The target was RlmH from Helicobacter bilis, a methyltransferase that modifies a pseudouridine in large-subunit ribosomal RNA. Its site was a β-strand and the helices flanking it.

Target sequence: MQYYSKACKGFGATLSFFNLFNKKIQEAQKQDSNIAKQSYTMAFSKYLDKQSVLLDAEGEKLTSIGFSRMIESYSTQSGIIKFFIAGAFGFEKEVLEQHKTISLSTLTFSHEIAKIVLVEQIYRSLSIINKHPYHKL

Starting minibinder, 76 residues: SEEEEELEEVIEELEEEFGAEVFVAKDGKGSQVVVVWFLEEGEGTAIIVKIINANSLKEIIAELKEFIEFLEELMQ

All structures and binding outcomes here were computed predictions, not experimental measurements.

At the start, binder strand 3 paired with target G79 to I85 through backbone hydrogen bonds. Binder strands 1 and 2 lay against the target's helices, and binder helix 2 reached target Y47 and I80.

## Mutant 1

Looked at F to I at position 38. Predicted call: binding about unchanged. Binder F38, on strand 2, had rested against target T14, F18 and V119, while the smaller isoleucine found no steady partner. The ring's contacts seemed dispensable, but the starting design remained the running best.

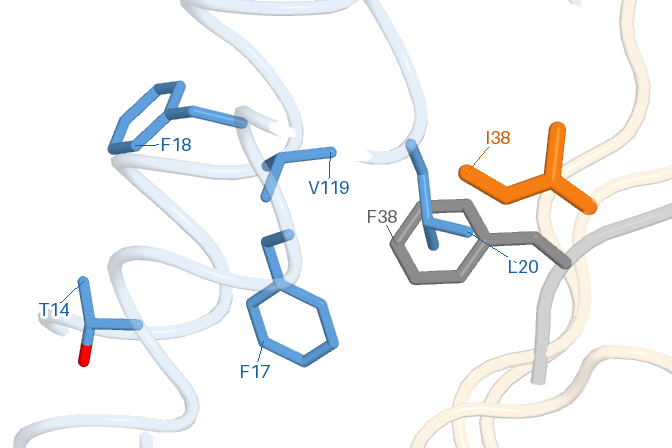
F to I at position 38, with the old side chain gray, the new one orange, and target residues including T14, F18 and V119 blue. In every panel, a dashed line is a polar contact in that particular model; the discussion ignores those that don't recur across predictions.

## Mutant 2

With F to H at position 67, predicted affinity was roughly preserved. On helix 2, the more polar histidine only grazed target I80, where phenylalanine had packed. A new hydrogen bond from binder N53 to target S75 may have compensated. The mutation was not kept.

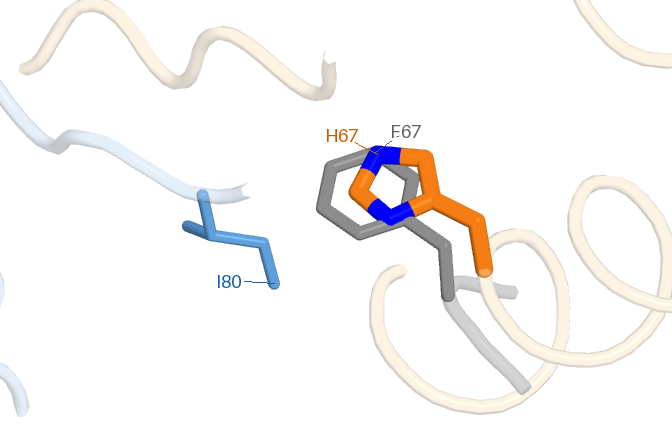
F to H at position 67, beside target I80.

## Mutant 3

After L to M at position 74, the modelled interface was more stable, giving a new running best. Both helix 2 residues leaned on target Y47 and hydrogen-bonded to it through the backbone. The pose shifted: binder E73 gained a backbone hydrogen bond to that tyrosine, and binder L39 left it. Flexible methionine may have let the helix settle better.

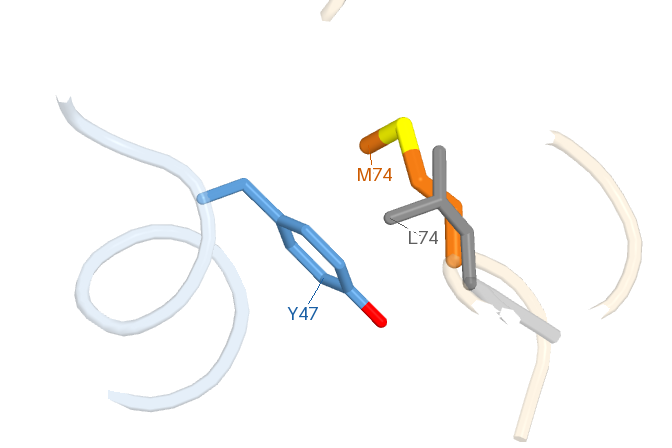
L to M at position 74, beside target Y47, with the old binder overlaid on the new pose.

## Mutant 4

According to the model, I to F at position 51 likely enhanced binding, and it was carried forward. This strand 3 position kept its contact with target S75 and its backbone bond to target G79. As the pose shifted, the ring also reached target I71, Y74 and L126, apparently filling a hydrophobic space too large for isoleucine.

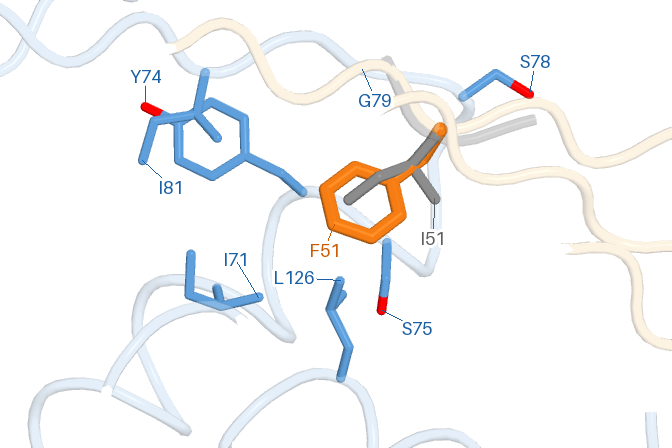
I to F at position 51, among target I71, Y74, S75 and L126.

## Mutant 5

Looked at E to D at position 41 with F to I at position 51. Predicted call: greatly reduced binding, so neither was kept. Binder I51 gave up target I71, Y74 and L126, reversing the previous gain. On strand 2, the shorter D41 held target Y40 and F44 but lost A43, possibly adding to the cost.

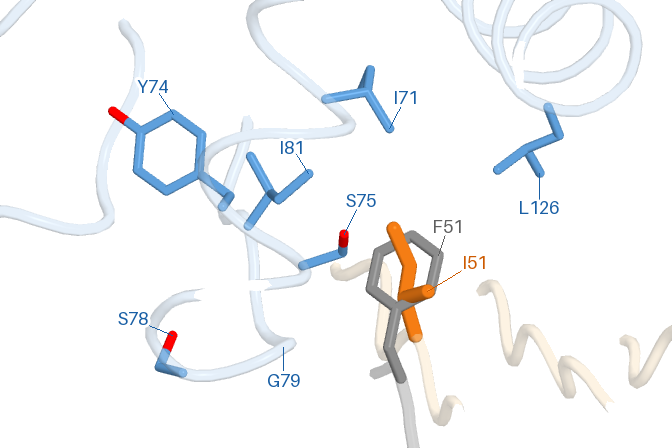
F to I at position 51, among target I71, Y74, S75 and L126.

## Mutant 6

With E to A at position 43, predicted affinity slipped, and glutamate stayed. Binder E43, in a loop, had hydrogen-bonded to the backbone of target A88 and, through its own backbone, to target H111. Alanine merely brushed this region, probably because a methyl group could not provide the polar anchor.

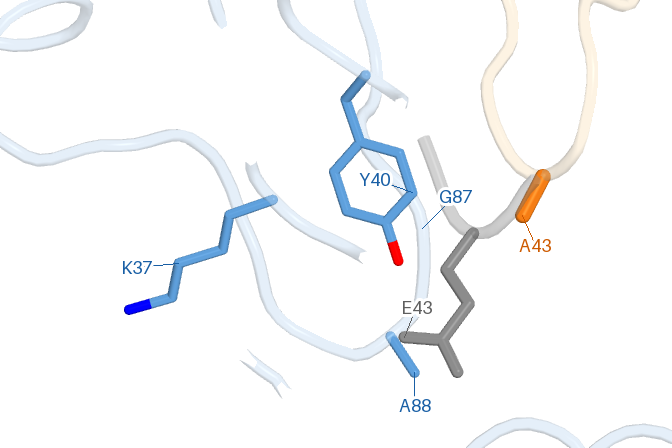
E to A at position 43, near target Y40, G87 and A88.

## Mutant 7

After E to P at position 40, the modelled interface was far less stable, and the mutant was dropped. Proline touched target F18 but lost the salt bridge to target K115. The pose moved, and binder E41 and E43 lost contacts too. Both the missing charge and proline's poor fit to a strand may have mattered.

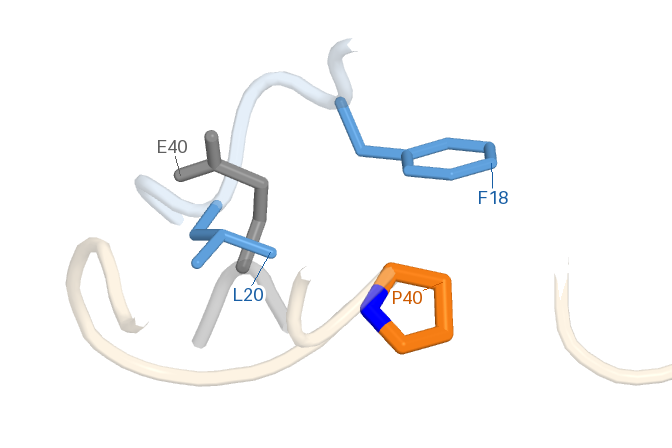
E to P at position 40, near target F18 and L20, with the old binder overlaid on the new pose.

## Mutant 8

The model indicated that V to H at position 36 diminished binding sharply, so valine stayed. This strand 2 position moved from target Y123 to V119. In the shifted pose, binder V34 left target L126 and binder E40 lost its salt bridge. A bulkier, polar ring seemed ill suited to this hydrophobic face.

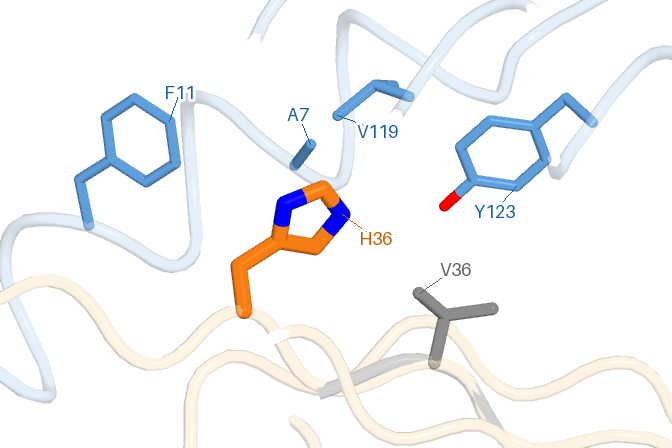
V to H at position 36, near target V119 and Y123, with the old binder overlaid on the new pose.

## Mutant 9

Looked at G to M at position 44 with L to K at position 57. Predicted call: little change in binding, so neither was kept. On strand 3, methionine settled against target I25, Y40, F44 and A86, where glycine had only skimmed the surface. Position 57, on helix 2, had no steady target contact either way. The contacts did not explain why extra packing brought no gain.

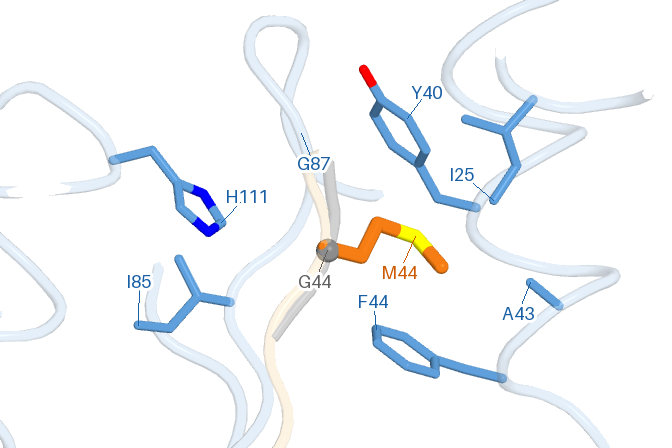
G to M at position 44, near target I25, Y40 and F44, with the old binder overlaid on the new pose.

## Mutant 10

With K to N at position 29 and E to D at position 41, predicted affinity fell, and both were dropped. Loop position 29 had no steady target partner before or after. Binder D41 kept target Y40 but lost A43 and F44, making the shortened acid the likelier cause, though it was not tested alone.

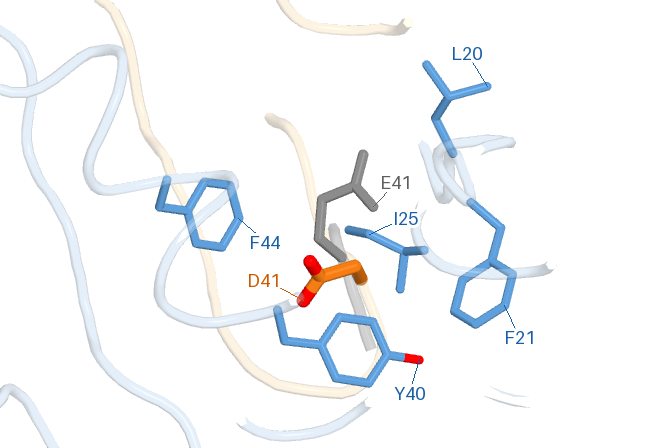
E to D at position 41, near target Y40 and F44, with the old binder overlaid on the new pose.

## Mutant 11

After F to I at position 38 and F to L at position 70, the modelled interface was more stable, and both entered the running best. Binder I38 left target F21 and only grazed V119. On helix 2, L70 kept target Y47 but lost I80. The smaller side chains may have let the binder reseat, since its F23, E40 and T45 gained contacts with target L126, K24 and I85, respectively.

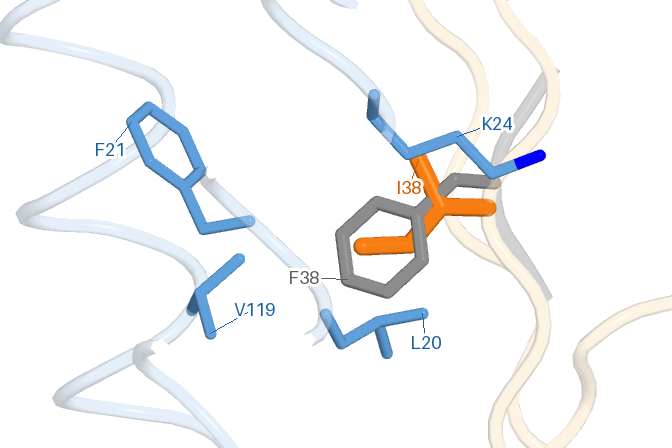
F to I at position 38, near target F21, K24 and V119.

## Mutant 12

By the model's account, E to S at position 73 likely left binding unchanged, and it was not adopted. Serine kept this helix 2 position's backbone bond to target Y47 and added a side-chain hydrogen bond. Binder E40 slid off target K24, perhaps offsetting that.

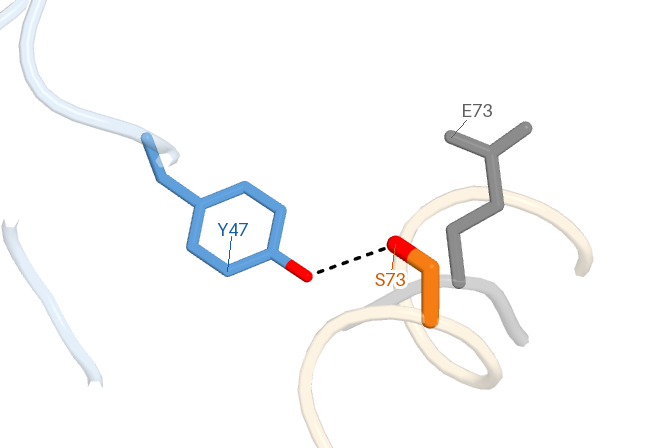
E to S at position 73, beside target Y47.

## Mutant 13

Looked at G to D at position 42 with T to G at position 45. Predicted call: reduced binding, so both were dropped. Loop position 42 made only glancing contacts either way. Binder G45 retained backbone pairing with target I85 but lost threonine's packing against target I85 and K115 and its hydrogen bond to H111. That loss was a plausible cause, though not isolated.

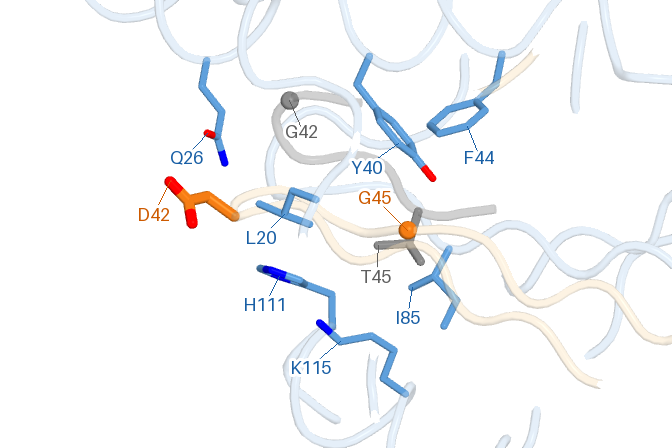
G to D at position 42 and T to G at position 45, near target I85, H111 and K115.

## Mutant 14

With V to I at position 36 and I to F at position 38, predicted affinity declined, and the running best stood. Binder I36 still met target Y123, while F38 reached target F17 and V119. The added bulk may have displaced the sheet, as binder F23, E41 and T45 lost packing against target L126, Y40 and I85, respectively.

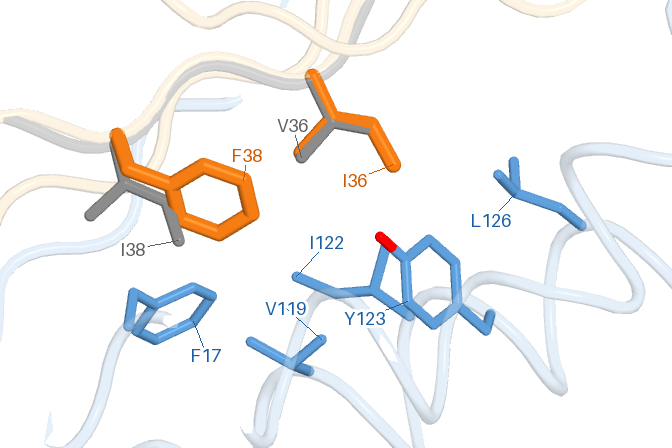
V to I at position 36 and I to F at position 38, near target F17, V119 and Y123, with the old binder overlaid on the new pose.

## Mutant 15

After I to V at position 47, the modelled interface was about as stable as before, and isoleucine stayed. Valine lost target I122 but kept the contact with target L118 and strand 3's backbone pairing with target F83, which apparently sufficed.

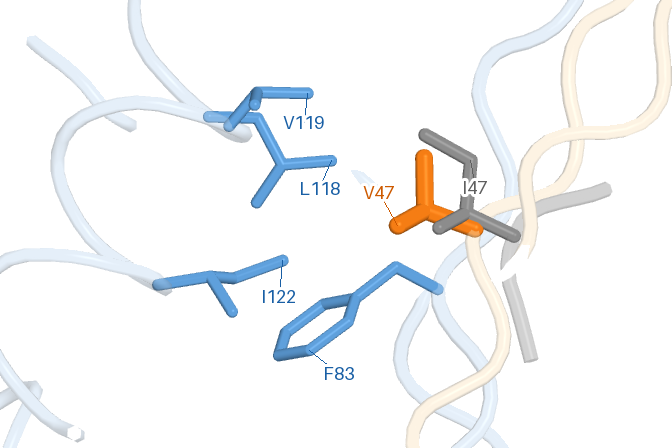
I to V at position 47, near target F83, L118 and I122.

## Mutant 16

The model suggested that A to R at position 25 had little effect on binding, and it was not kept. From strand 1, alanine had scarcely reached target N130. Arginine hydrogen-bonded to it and lay along target Y134, but the cost of ordering a long side chain may have cancelled the benefit.

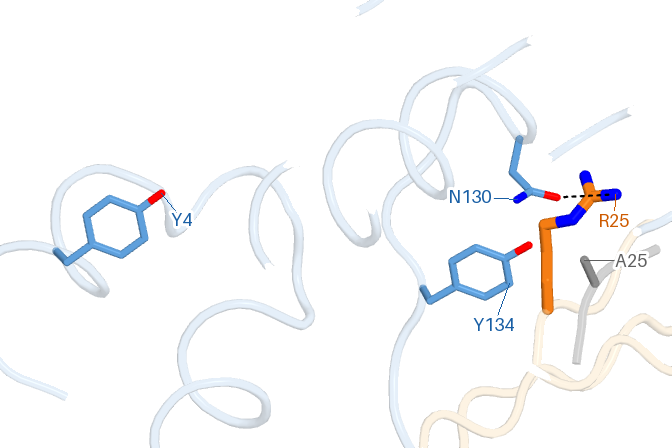
A to R at position 25, near target N130 and Y134.

## Mutant 17

Looked at E to D at position 40. Predicted call: binding about unchanged, so glutamate stayed. Aspartate lost contact with target K24 but preserved the salt bridge to target K115. Set beside the proline result, this suggested that charge or backbone shape mattered more than length.

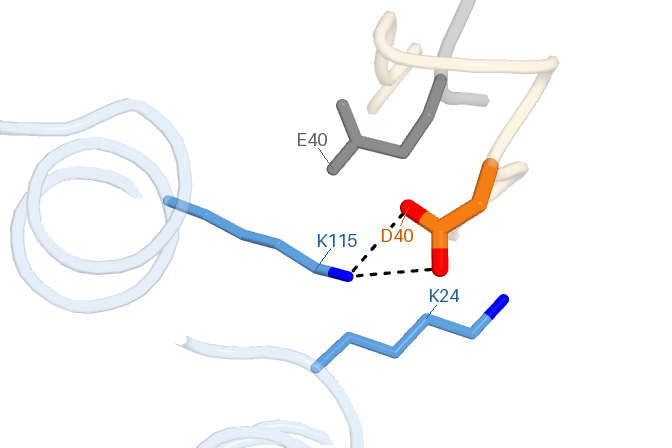
E to D at position 40, near target K24 and K115.

## Mutant 18

With I to F at position 38 alone, predicted affinity slipped, and isoleucine stayed. The ring pressed on target V119, but binder F23, E40 and E41 lost target L126, K24 and Y40, respectively. This isolated a benefit of isoleucine. Since the two residues had tied in mutant 1, that benefit seemed to depend on the other retained mutations.

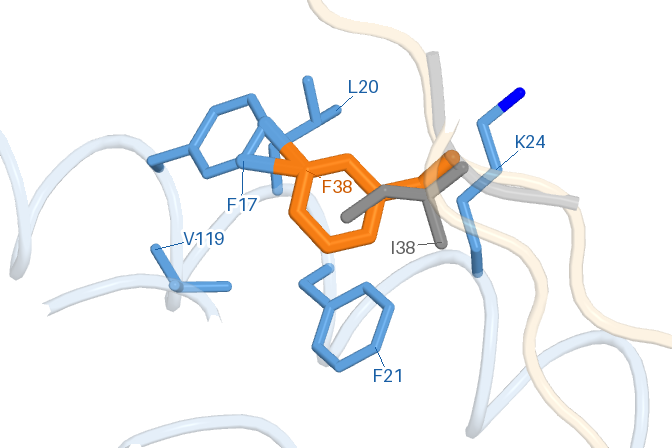
I to F at position 38, near target F21, K24 and V119.

## Mutant 19

After V to R at position 24, the modelled interface was about equally stable, and the mutation was not kept. This strand 1 position lost target Y3, while binder E21 reached target F17 in a shifted pose. Valine's contact appeared replaceable.

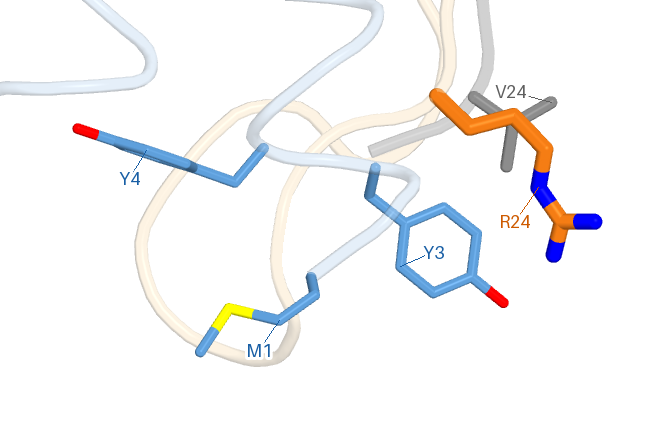
V to R at position 24, near target M1, Y3 and Y4.

## The final design

The overall best was mutant 11, carrying F to I at position 38, I to F at position 51, F to L at position 70 and L to M at position 74. It was predicted to bind far better than the start, with a confidently modelled interface.

Final sequence: SEEEEELEEVIEELEEEFGAEVFVAKDGKGSQVVVVWILEEGEGTAIIVKFINANSLKEIIAELKEFIELLEEMMQ

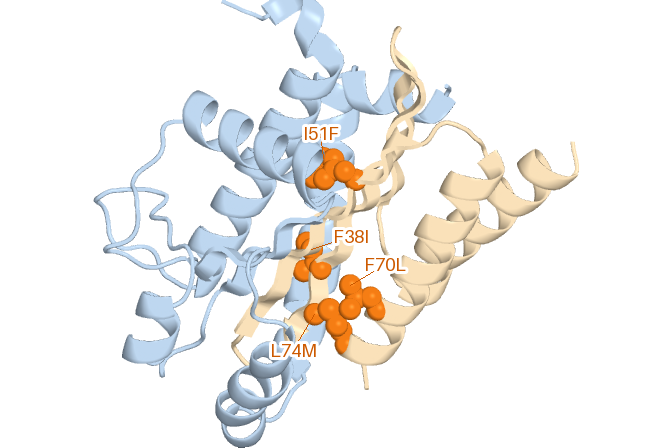
The final complex, with the target pale blue, the binder pale orange and side chains changed from the start as orange spheres.

The predictions favored a binder strand paired with the target's through binder positions 45, 47, 49 and 51. Along it, they supported threonine at 45 for target H111, branched hydrophobic residues at 47 and 49, and phenylalanine at 51, reaching target I71 and L126.

Elsewhere on the binder, they favored either acid at 40 for target K115, glutamate at 43 for the backbone of target A88, and probably glutamate's length at 41. Methionine suited position 74, against target Y47. Compact hydrophobic residues suited 36 and, in the final background with leucine at 70, position 38.

The changes to avoid were proline at 40, histidine at 36, alanine at 43, a restored phenylalanine at 38 and probably glycine at 45. Extra contacts from binder positions 25 and 73 brought no predicted gain.